Binder substitutions against an Actinoplanes NERD domain-containing protein

Target, a NERD domain-containing protein from Actinoplanes: MPRVTPVEWARRVRAERDHRRLESADARVLARLDRLGPDWFLVDLPVGPGFLAIGPGGTYAVTVADHGRSRVLIVGDTVQIGGRRPPYVIDARLTARRTAEALSADLGRAVPVTPVLTFIGSGVISFHGLPRECLIATDRELDRLLLAGGARLSKATVKKLAEIAEEQSRPAGR

Starting minibinder: SIYVAINADVDDDMTEEELKEIAKEVLEKALKEDGDPYARGLFVFNKEGGKYTIIQVRAYEDSDGKIRYDFNVLIYD

All structures and changes in binding described here were computed by a predictive model, and none was measured.

Candidate 1. A5V and L42S changed binder Ala5, which grazed target Ala148, and binder Leu42, which rested against target Leu135 and Leu145. The modelled interaction got weaker, so the starting design remained the baseline. Val5 met target Arg144 and Ala148, but Ser42 only brushed Leu145 and Ala148. Losing leucine's hydrophobic contacts probably outweighed anything valine added, though neither substitution was tested alone.

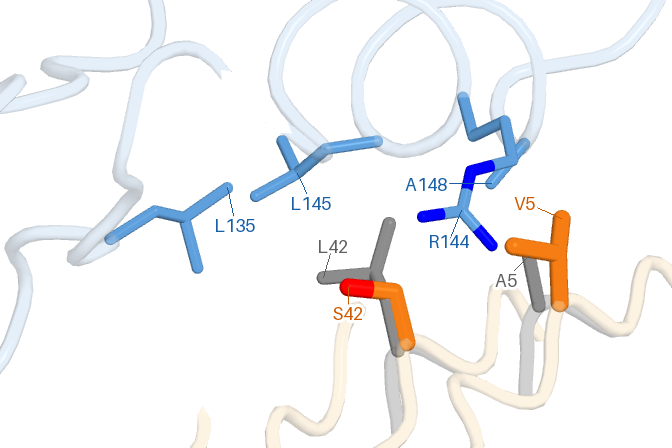
L42S and A5V near target Leu135, Arg144, Leu145 and Ala148, with old side chains gray, new ones orange and target residues blue. Dashes in these pictures mark polar contacts in a single prediction; some don't hold up in repeat predictions, and the text doesn't count them.

Candidate 2. N72K replaced an asparagine in the binder's fourth strand that touched target Leu130 and hydrogen-bonded to the backbone of Pro131, Glu133 and Cys134. The calculation strongly disfavored it. The model could not place this binder reliably, leaving its contacts unknown. A long, charged lysine may have been a poor fit so close to the target's loop backbone.

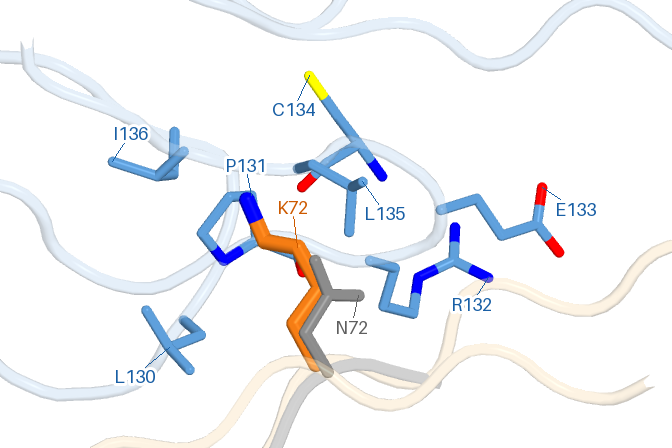
N72K, overlaid on the baseline's pose, beside target residues Leu130 through Ile136.

Candidate 3. R58Y exchanged an arginine in the binder's third strand that lay against target Phe127 and Leu130. The modelled interaction got stronger, and R58Y entered the baseline. Tyr58 touched the same two residues. Both are hydrophobic, so an uncharged aromatic ring probably suited them better than a flexible side chain ending in a positive charge.

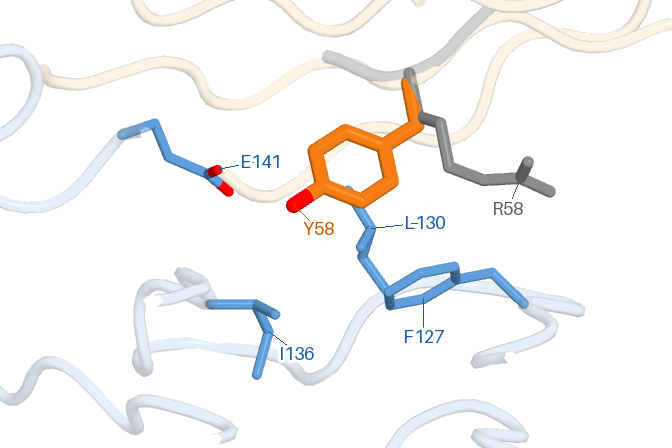
R58Y with target Phe127, Leu130, Ile136 and Glu141.

Candidate 4. L42I and N72F altered binder Leu42, the partner of target Leu135 and Leu145, and binder Asn72, which bonded to the target's loop backbone. By the model, this candidate was far less likely to bind. Ile42 kept only Leu145, while Phe72 spread along target residues Leu130 through Leu135 without hydrogen bonds. Binder Asn7 also gained packing against target Ala148. Covering polar backbone groups with a ring that cannot replace their hydrogen bonds may have been costly, though Ile42 could share the blame.

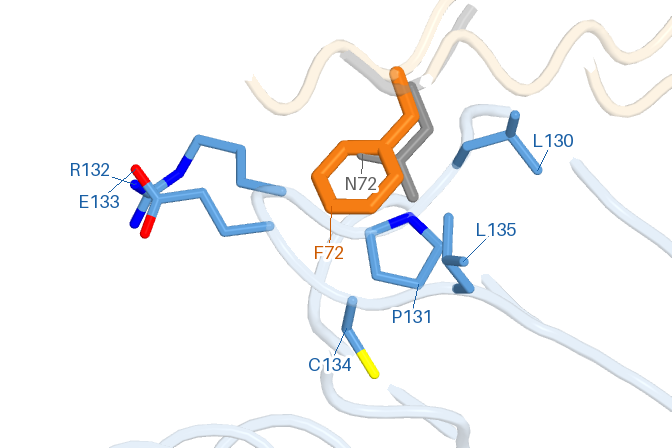
N72F beside target residues Leu130 through Leu135.

Candidate 5. Y58S put serine in place of the binder tyrosine that contacted target Phe127 and Leu130. Predicted binding weakened, and Tyr58 stayed. Ser58 hardly reached either residue, and a new hydrogen bond from binder Arg40 to the backbone of target Ile136 did not compensate. Removing the original charge at position 58 was apparently insufficient without some nonpolar bulk to cover the patch.

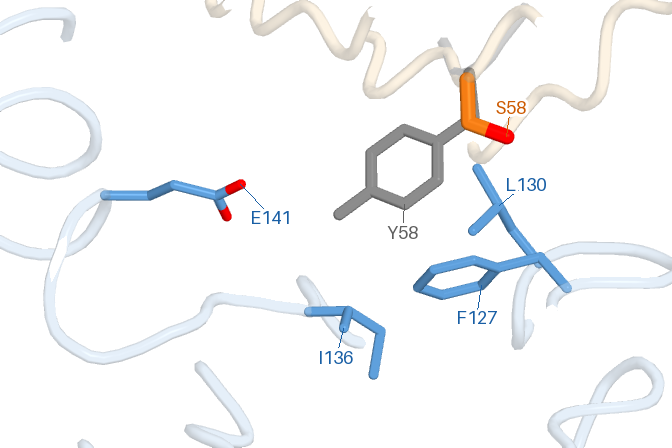
Y58S with target Phe127, Leu130, Ile136 and Glu141.

Candidate 6. L31M changed a leucine in the binder's helix with no lasting target contact, and N72S shortened the asparagine bonded to target Pro131, Glu133 and Cys134. The calculation favored the pair, and both joined R58Y in the baseline. Met31 stayed off the interface. Ser72 kept the Leu130 contact and the backbone bonds to Pro131 and Cys134, while binder Leu74 gained target Pro115. A smaller polar residue may have let the strand settle more comfortably against the loop, but its effect was not separated from that of Met31.

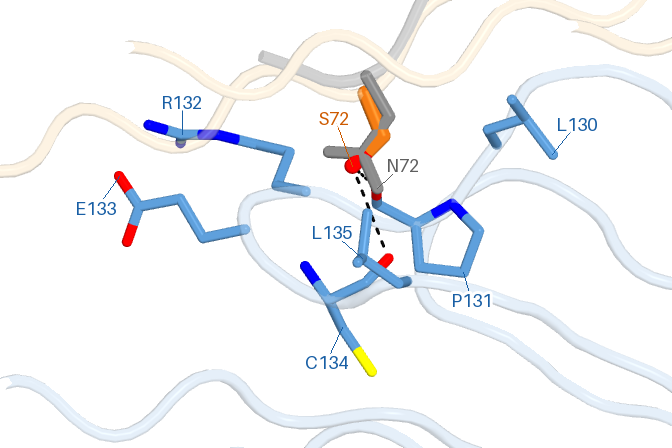
N72S beside target residues Leu130 through Leu135.

Candidate 7. R40V replaced the arginine in the binder's second strand that formed a salt bridge with target Glu141. The model rated binding less likely, so Arg40 was retained. Val40 made no consistent target contact, although binder Leu42 picked up target Ala148. Valine has neither arginine's reach nor its charge, making the lost salt bridge the likeliest cause.

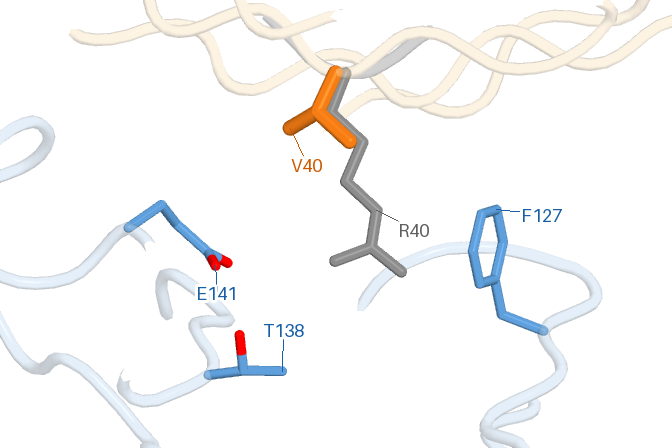
R40V with target Phe127, Thr138 and Glu141.

Candidate 8. D70Y changed an aspartate in the binder's fourth strand that lay against target Gly129 and Leu130 and hydrogen-bonded to the Gly129 backbone. The modelled interaction was about as strong as before, and the baseline stood. Tyr70 lacked that bond but covered target His128, Gly129 and Leu130, so broader packing may have offset the loss.

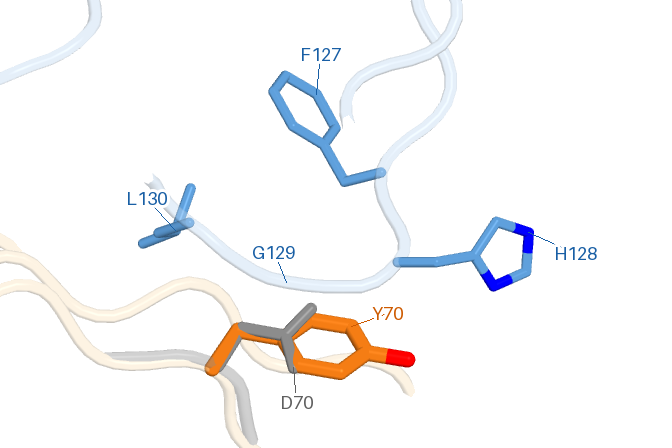
D70Y with target Phe127, His128, Gly129 and Leu130.

Candidate 9. V57F and Y58I altered neighbors in the binder's third strand: Val57 skimmed target Leu130, and Tyr58 sat against Phe127 and Leu130. The calculation showed no real preference, and neither was kept. Phe57 remained marginal, while Ile58 held both of tyrosine's partners, suggesting that an aliphatic side chain could also serve there. Elsewhere, binder Arg40 gained target Phe127 and a backbone bond to Ile136, and binder Leu42 traded target Leu135 for Ala148. Binder Ser72 lost its bond to target Cys134, and binder Leu74 lost target Pro115. These shifts may have roughly cancelled.

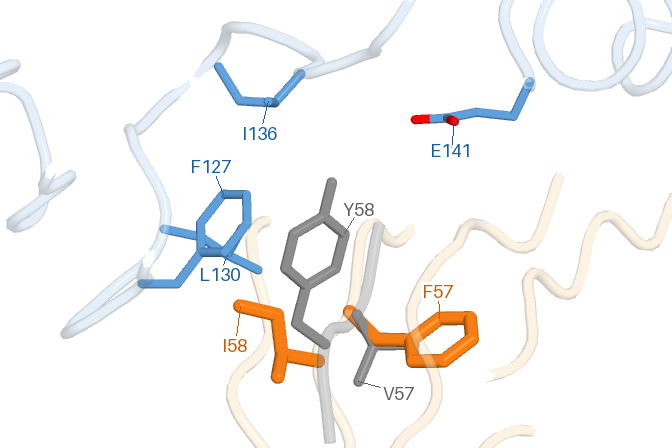
Y58I and V57F with target Phe127, Leu130, Ile136 and Glu141.

Candidate 10. I54K and L74I changed two binder residues that touched target Leu135, with Leu74 also reaching Pro115 and Glu133. The modelled interaction got weaker. Lys54 hydrogen-bonded to target Tyr60 and Thr114, and Ile74 kept only Glu133, so neither covered Leu135. Binder Ala5 and Arg40 gained contacts, while Asn7, Ser72 and Tyr76 lost some. The new polar bonds probably could not repay the lost hydrophobic packing, though each substitution's share was unresolved.

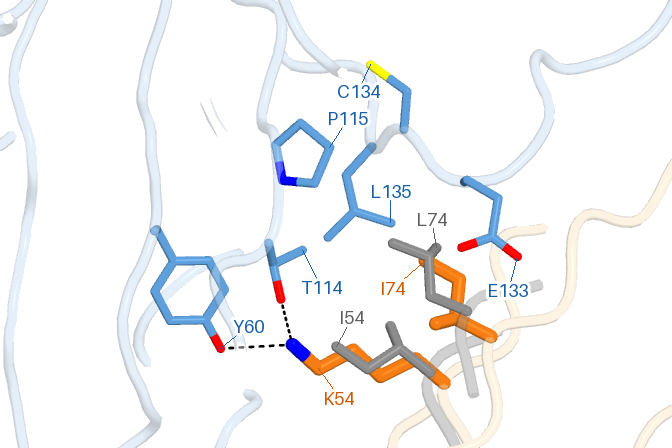
L74I and I54K with target Tyr60, Thr114, Pro115 and Glu133 through Leu135.

Candidate 11. A5E introduced an acid into the binder's first strand, where alanine had only grazed target Arg144 and Ala148. Predicted binding hardly moved, and Ala5 stayed. Glu5 leaned on Arg144 and formed a salt bridge with it, while binder Val44 lost target Ala148. Charged groups must shed some water to pair up, which may explain why this bridge brought no net benefit.

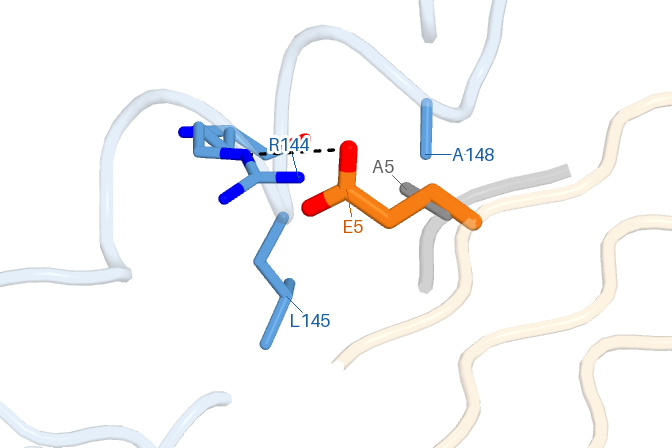
A5E with target Arg144, Leu145 and Ala148.

Candidate 12. D34K in the binder's helix and T53V in its third strand replaced residues with no persistent target contact. By the model, the candidate was about as likely to bind as the baseline, and it was set aside. Neither new residue engaged the target, which plausibly explained the result, although binder Leu42 added a contact with target Ala148.

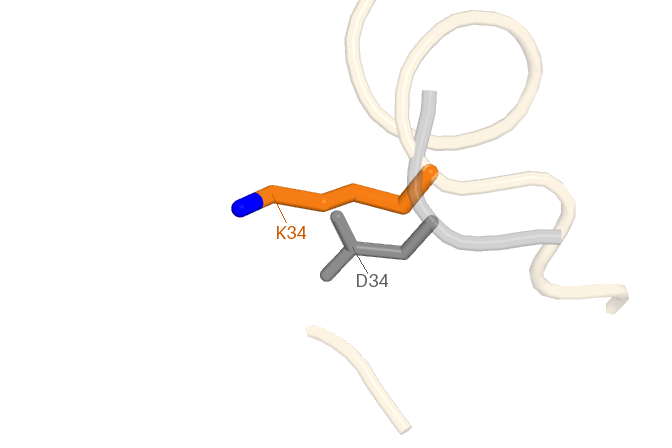
D34K, with no target residue near enough to be drawn.

Candidate 13. N7I and Y52L replaced binder Asn7, which hydrogen-bonded to the backbone of target Ala148 and Gly149, and binder Tyr52, which lay against target Arg152. The calculation heavily disfavored the pair. No dependable bound arrangement emerged. Isoleucine cannot make side-chain hydrogen bonds, and leucine offers arginine no aromatic face, so either change or both could have been responsible.

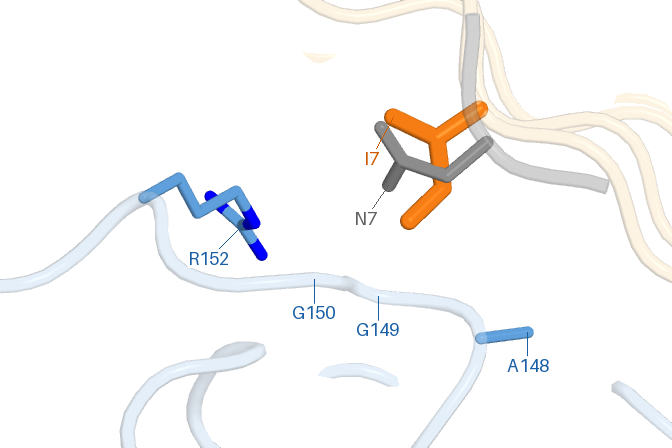
N7I with target Ala148, Gly149, Gly150 and Arg152.

Candidate 14. N7H and Q56M changed binder Asn7, with its bonds to target Ala148 and Gly149, and binder Gln56, which touched target Leu135 and Ile136 and bonded to the Ile136 backbone. Binding became far less likely in the model. The placement was too uncertain to show new contacts. Histidine may have missed asparagine's bonding geometry, and methionine lacks glutamine's amide. Both candidates that altered Asn7 fared badly, but each carried a second substitution.

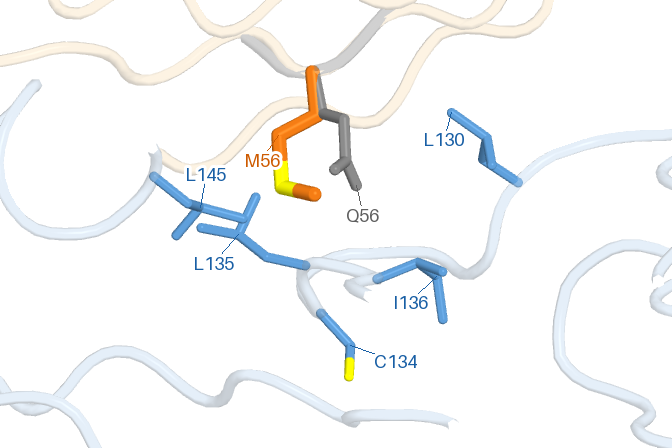
Q56M, overlaid on the baseline's pose, with target Leu130, Cys134, Leu135, Ile136 and Leu145.

Candidate 15. I6E changed an isoleucine in the binder's first strand with no regular target contact, and D70L replaced the aspartate at target Gly129 and Leu130. The modelled interaction was essentially unchanged, and neither was adopted. Glu6 just brushed target Ala148. Leu70 lay along target Phe127 through Leu130, apparently another even exchange of a hydrogen bond for packing.

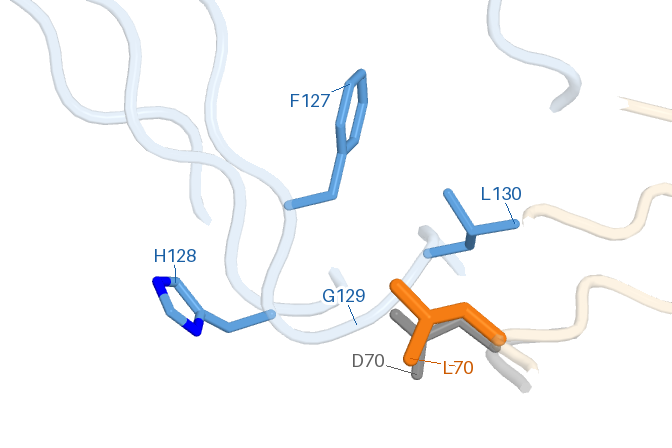
D70L with target Phe127, His128, Gly129 and Leu130.

Candidate 16. D70W placed tryptophan where binder Asp70 touched target Leu130 and bonded to the Gly129 backbone. The calculation rated it level with the baseline, which kept Asp70. Trp70 contacted target His128, Gly129 and Leu130, as tyrosine had. The site seemed open enough to accept a large ring without rewarding it.

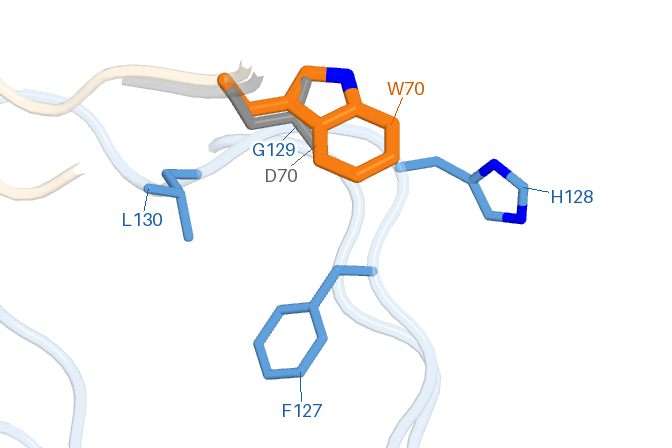
D70W with target Phe127, His128, Gly129 and Leu130.

Candidate 17. P37T replaced a binder loop proline with no stable target contact, while D70L again changed the aspartate bonded to target Gly129. Predicted binding stayed about the same, as did the baseline. Thr37 remained off the interface, Leu70 again covered target Phe127 through Leu130, and binder Leu74 lost target Pro115. This supported reading position 70 as tolerant.

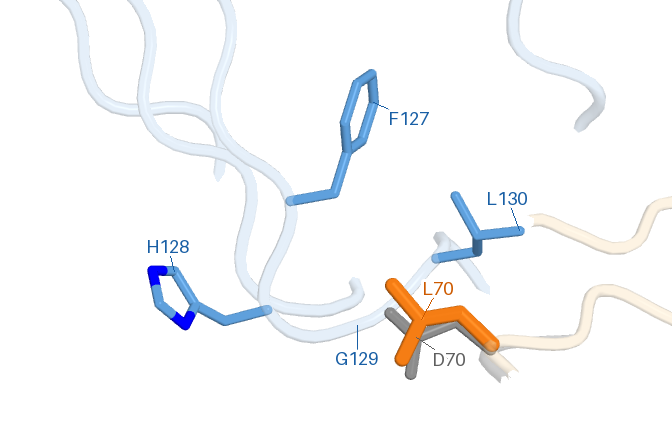
D70L beside target residues Phe127 through Leu130.

The best design overall was candidate 6, carrying L31M, R58Y and N72S. The calculation favored it over the starting design and predicted its interface with confidence.

Final minibinder: SIYVAINADVDDDMTEEELKEIAKEVLEKAMKEDGDPYARGLFVFNKEGGKYTIIQVYAYEDSDGKIRYDFSVLIYD

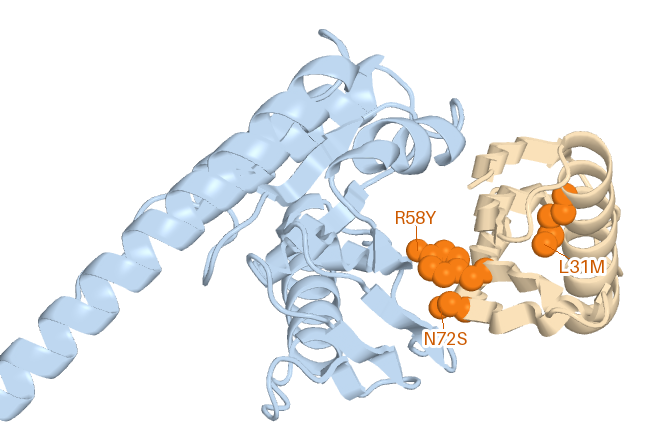
The whole final complex, with the target pale blue, the binder pale orange and side chains that differ from the start as orange spheres.

For this target, the predictions favored a binder sheet that covered hydrophobic patches while hydrogen-bonding to nearby backbone. Binder position 58 did best with a sizeable uncharged side chain against target Phe127 and Leu130: tyrosine, or possibly isoleucine. Binder Leu42, Ile54 and Leu74 covered target Leu135, and Arg40 supplied a useful positive charge opposite target Glu141. Binder position 72 suited a small hydrogen-bonding residue, with serine in the best design. Binder Asn7, Tyr52 and Gln56 also appeared worth keeping, although the evidence for them, as for positions 42, 54 and 74, came only from paired substitutions.

The calculation disfavored candidates with lysine or phenylalanine at binder position 72, serine at 58, valine at 40, or polar residues at 42 and 54. It was largely indifferent to extra bulk at 70 and a new salt bridge from position 5, so an added contact did not by itself mean stronger predicted binding.